# Reading a minibinder's interface with a cyclic nucleotide-binding domain

The target, a cyclic nucleotide-binding domain-containing protein from a Nitrospinota bacterium: MRSIRVKKGDVVFAEGSISDAFYIILDGHFEISKLDSLGNKRLIGTLRPNEFFGEMGLITGESRTATVKALSHGELLIFSHDEFNDLLNKKPKFLRPILRVMAKRLSDSLPQAK

The starting design, a helical minibinder of 92 residues: DDMSDKDVFEEYVKVFDNADELFKKNKDKIKKILGVKSDKEAKKKLKELKKFMKDIEKKGEGEKAIDKIADKFGKNAFRLALFLAFALLQMN

The site is mostly helical. Target M56, I59, L95, I98, L99, M102, A103 and L106 offer a nonpolar surface, bordered by acidic E62 and basic R96, R100 and R105. The binder meets it mainly with helices 1 and 4, helped by helix 3.

Every structure and verdict on binding here is computed, not measured. Each variant is built on the working design, the best so far, and all changes are to the binder.

## The rim and the chain ends

What does A70N do to a helix 3 alanine that rests against target P92? Predicted binding is about the same. The asparagine finds no lasting partner, the pose shifts, and the binder loses contacts with target I59 and L106. The alanine's contact seems dispensable, and the starting design stays.

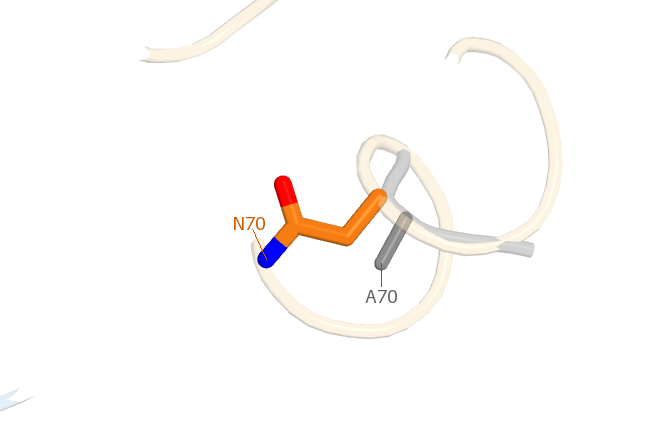
A70N, with the old binder laid onto the new pose and no target residue near enough to draw; close-ups show old side chains in gray, new ones in orange and target residues in blue. Only one of the repeated predictions is pictured each time, with dashes for its possible hydrogen bonds; the text counts only contacts that most of the models share.

How does M3E+V15L+N92P fare? M3 lies against target A103 and K104 and hydrogen-bonds to R100 through its backbone, V15 touches target L106, and the terminal N92 touches target L110. The variant is a poorer predicted binder. It has no reliable pose, so the cause cannot be traced, though trading methionine for a charge may weaken the nonpolar contact.

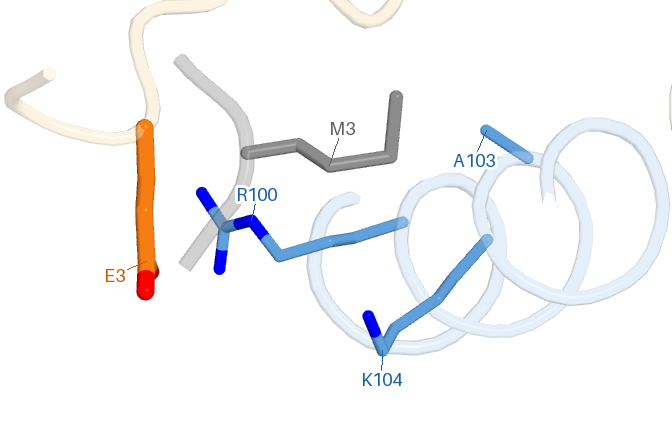
M3E beside target R100, A103 and K104, with the variant laid onto the earlier pose.

And M3V+V15F+L82F, which alters M3 and V15 again, along with a helix 4 leucine lying against target I98 and L99? This is a predicted loss, with the binder's placement uncertain. All three residues remain nonpolar, which suggests that shape matters as well as greasiness.

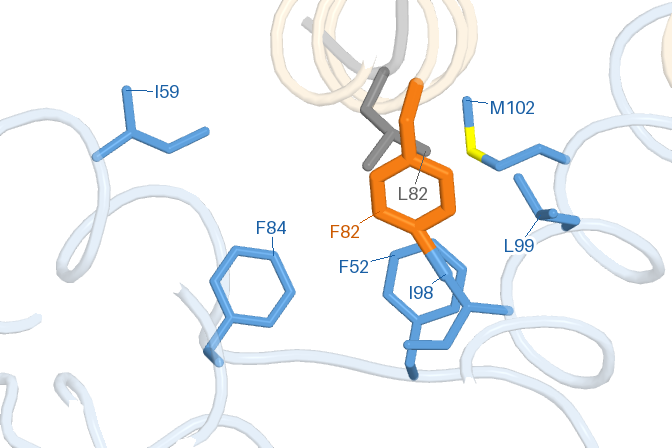
L82F among target F52, I59, I98, L99 and M102.

Does N92E alone matter, at the chain end beside target L110? The modelled interface deteriorates, and no trustworthy pose emerges. An added charge may sit badly by that leucine, although this would not explain the earlier variant with proline.

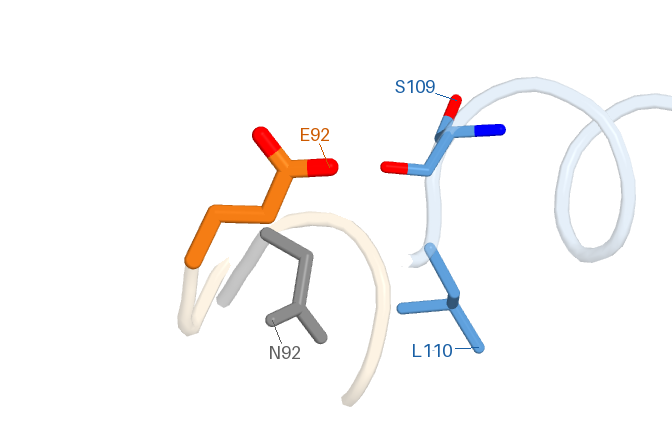
N92E near target S109 and L110.

What follows from D5E+L80F+L89D? D5 forms salt bridges with target R96 and R100, L80 has no regular partner, and L89 leans on target R105 and L106. The result is a predicted loss, again without a dependable pose. Aspartate is short and a poor helix former, so it may serve badly at 89, but either other change could be responsible.

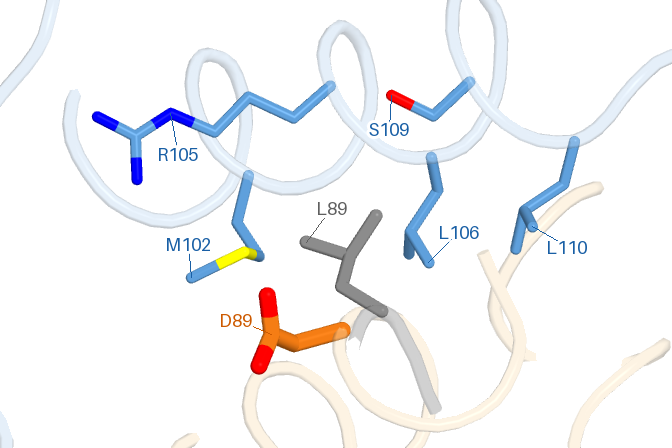
L89D near target M102, R105 and L106, with the variant laid onto the earlier pose.

## Along target residues 92 to 107

What happens with E11M, where a helix 1 glutamate lies against target A103 and S107? The modelled interface improves, and E11M enters the working design. Methionine keeps both contacts and reaches target L106. Binder L82 also gains target M102, while V15 leaves L106 and the contacts around target M56 to T60 rearrange. A flexible, uncharged chain probably suits this largely nonpolar patch better than a carboxylate does.

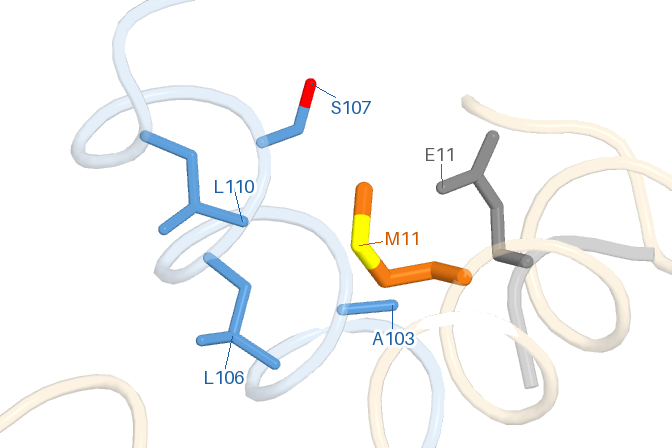
E11M with target A103, L106, S107 and L110.

Does I66V make a difference, given that this helix 3 isoleucine now touches target P92, R96 and L99? Predicted binding holds level, so I66 stays. The smaller valine retains only R96, suggesting that the other contacts contribute little.

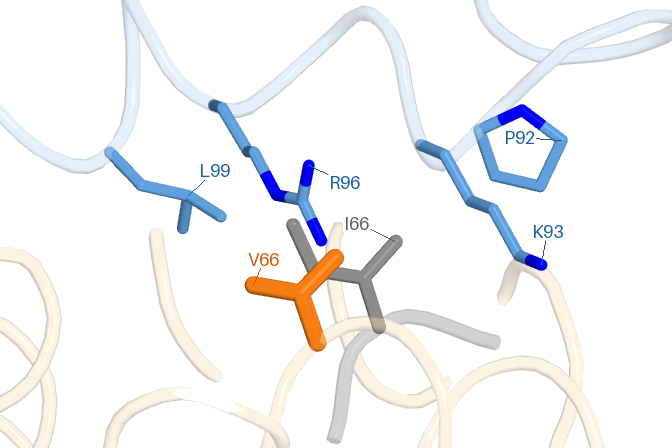
I66V with target P92, K93, R96 and L99.

What about I56L+F86N+L89E? Binder I56, in helix 2, has no regular target contact, F86 touches target M56, and L89 lies against target R105 and L106. This variant is a better predicted binder, and all three changes are carried forward. L56 stays off the interface, N86 still meets target M56, and E89 lies along target M102 and R105, forming a salt bridge with the arginine. Glutamate may reach where the shorter aspartate could not, but neither was tried alone.

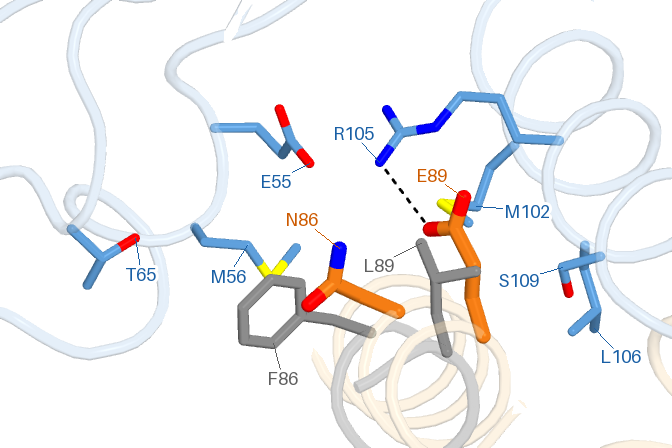
L89E+F86N near target M56, M102, R105 and L106.

How does the interface take S4A+I66F+R79Q? S4 grazes target R100, I66 touches target P92, R96 and L99, and R79 hydrogen-bonds to target N85 while resting on target L88. There is no clear predicted gain or loss, and nothing is kept. A4 has no lasting partner, F66 trades P92 for L95, and Q79 only brushes target I59. A new salt bridge from binder D67 to target R96 may help offset the missing hydrogen bond.

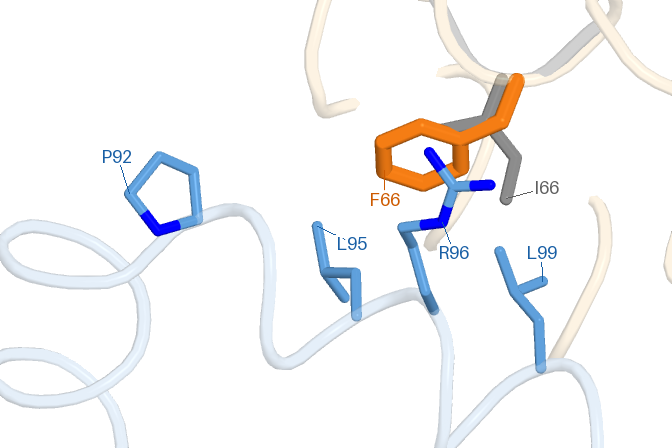
I66F with target P92, L95, R96 and L99, the old binder laid onto the new pose.

## Around the start of binder helix 4

What does F78G do, removing a ring that lies against target P92 and L95? The modelled interface fares about the same, and F78 stays. Glycine makes only glancing contact with target L95 and L99, and binder I66 and A70 both leave P92. Binder K29 gains a hydrogen bond to the backbone of target T60, but the contacts do not really explain why the ring is so little missed.

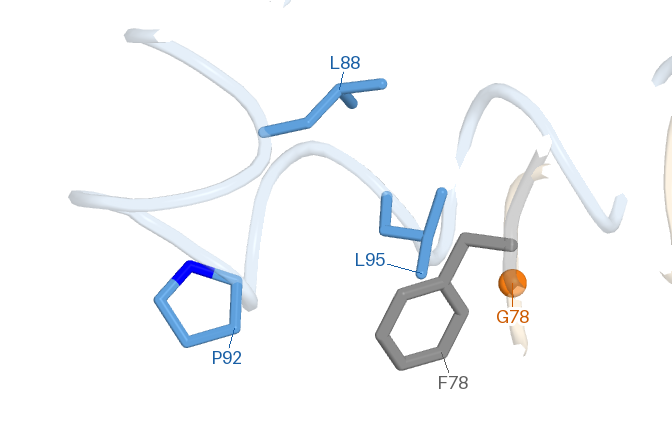
F78G near target L88, P92 and L95.

And D67G+K75G, where D67 currently has no stable partner and K75 touches target N89? The pair gives a predicted gain and joins the working design. G67 makes no lasting contact, and G75 just skims target L88 and N89. No new interaction accounts for the gain; the glycines may let the binder settle differently, and neither can be credited alone.

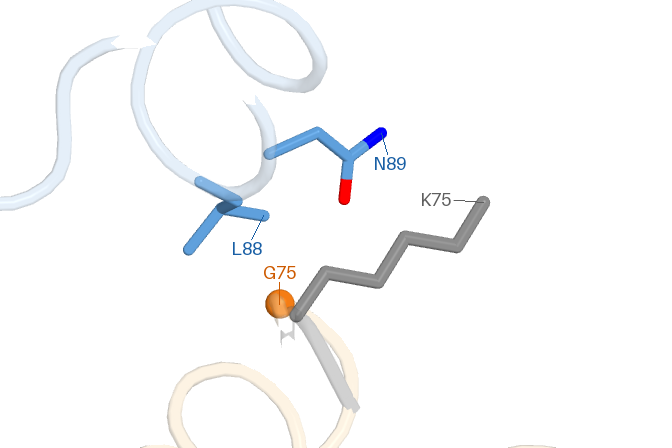
K75G beside target L88 and N89.

## Polar contacts and their nonpolar neighbours

What comes of Y12H+K29Y+R79I? Y12 touches target L99 and A103 and hydrogen-bonds to the L99 backbone, K29 now has a salt bridge with target E62, and R79 hydrogen-bonds to target N85 and N89. The predicted loss is large, and the binder cannot be placed with confidence. Losing several polar contacts together is a plausible cause. The earlier variant with Q79 held level, which cautions against blaming the missing arginine alone.

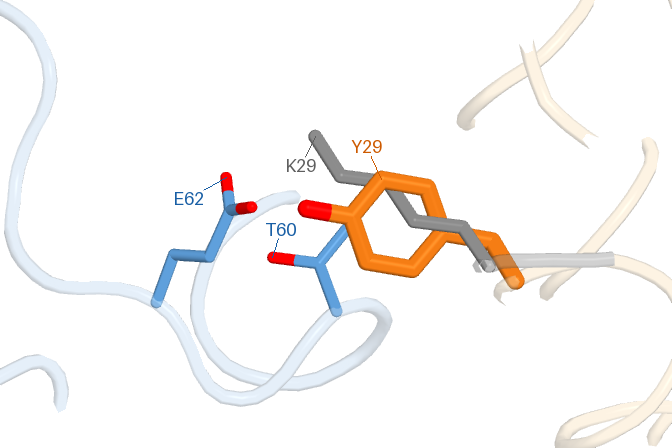
K29Y near target T60 and E62, with the variant laid onto the earlier pose.

How does M11L+E63A+I66L compare? M11 now spans target A103, L106, S107 and L110, E63 grazes target R96, and I66 touches target P92, R96 and L99. It is a poorer predicted binder. L11 misses L110, A63 has no steady partner, and L66 misses P92. Since V66 gave up P92 without evident cost, the shorter reach at 11 or the lost acid at 63 seems the likelier cause.

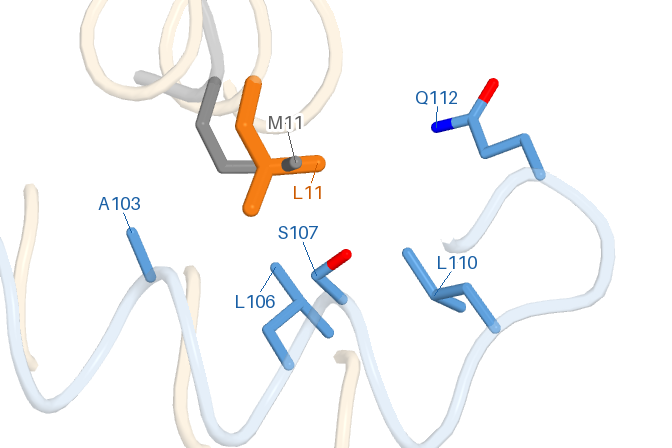
M11L with target A103, L106, S107 and L110.

Where does R79Y+L88F+E89A lead? R79 bonds to target N85 and N89, binder L88 touches target L106, and E89 pairs with target R105. The modelled interface deteriorates sharply. Y79 hydrogen-bonds to the backbone of target L58, and F88 reaches target L110 as well as L106. However, A89 merely brushes L106, and the salt bridges to target R105 and E62 both vanish. The added aromatic contacts apparently cannot replace those charge pairs.

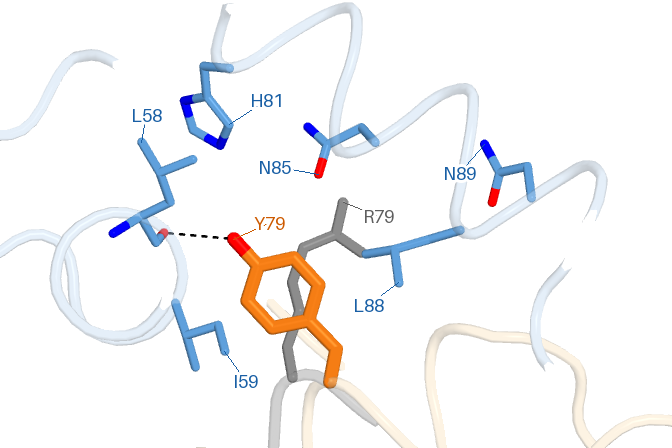
R79Y among target L58, I59, N85, L88 and N89.

What of K29E+A70P+L88W, changing the partners of target E62, P92 and L106 respectively? This variant is a far poorer predicted binder. E29 puts a negative charge beside target E62, P70 loses its contact, and W88 extends to target L110. Charge repulsion is a likely contributor, as is a proline disturbing helix 3, where asparagine was tolerated.

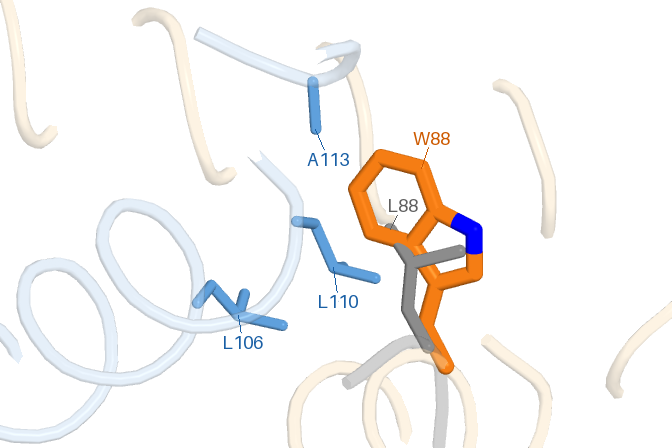
L88W with target L106, L110 and A113.

## The centre of the site and the body of the binder

What is the effect of M3Y+K32N+L82E? M3 still meets target R100, A103 and K104, K32 grazes target T60, and L82 now nestles among target I59, I98, L99 and M102. A large predicted loss follows, with no credible pose. Burying a carboxylate among those nonpolar side chains would be costly, making L82E the leading suspect.

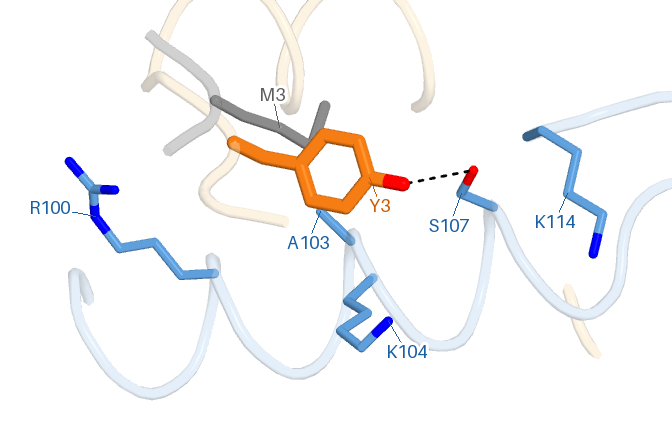
M3Y near target R100, A103, K104 and S107.

Does F9L matter, when this helix 1 phenylalanine has no regular contact with the target? It brings a predicted gain and is carried forward. Leucine has no such contact either, but the backbone of binder E63 now hydrogen-bonds to target R96, and R79 reaches target I59. Meanwhile M11 leaves target L110 and L82 leaves target I98. The effect is presumably indirect, perhaps through how the binder's helices sit together.

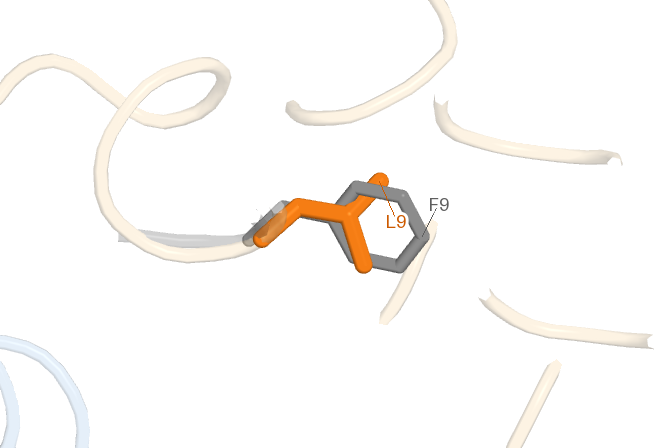
F9L, with no target residue near enough to draw.

What happens with R79E+L82D? R79 lies against target I59 and L88 and bonds to N85 and N89, while L82 touches target I59, L99 and M102. The variant is a much poorer predicted binder, with no reliable pose. An acid at 82 again faces nonpolar surroundings, a probable penalty, though reversing the charge at 79 may add to it.

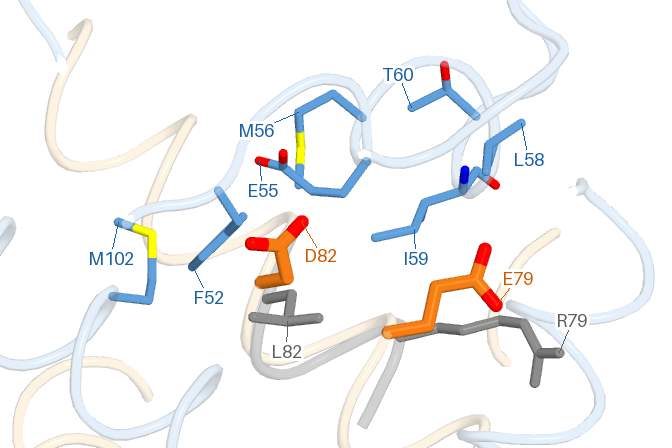
R79E+L82D near target M56, I59, T60 and M102, with the variant laid onto the earlier pose.

## The whole interface

The best design overall carries F9L+E11M+I56L+D67G+K75G+F86N+L89E. It is a far better predicted binder than the starting design, and its interface is modelled with confidence.

Its sequence: DDMSDKDVLEMYVKVFDNADELFKKNKDKIKKILGVKSDKEAKKKLKELKKFMKDLEKKGEGEKAIGKIADKFGGNAFRLALFLANALEQMN

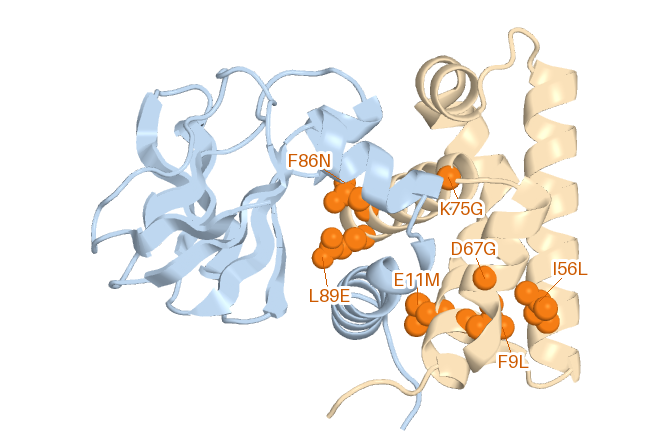
The final complex, with the target in pale blue, the binder in pale orange and the side chains that differ from the start as orange spheres.

The predictions favor a nonpolar centre with matched charges around it. At the centre, binder L82 meets target I59, L99 and M102, while Y12 lies against target L99 and A103 and bonds to the L99 backbone. The clearest single contact lesson is methionine over glutamate at binder 11, facing target A103, L106 and S107.

Around that centre, the favored design offers D5 to target R96 and R100, E89 to target R105, K29 to target E62, and R79 to target N85 and N89. Evidence for these pairings comes from combined changes, so their individual worth is uncertain. Binder positions 66 and 78 tolerate smaller side chains, and the glycines at 67 and 75 are favored as a pair. Away from the interface, leucine is preferred to phenylalanine at 9.

The predictions argue against an acid at binder 82 or 92, a negative charge facing target E62, and proline in helix 3. Replacements for M3 and aromatic residues at binder 88 appear only in poorer predicted binders, though always alongside other changes, so methionine and leucine remain the safer choices there.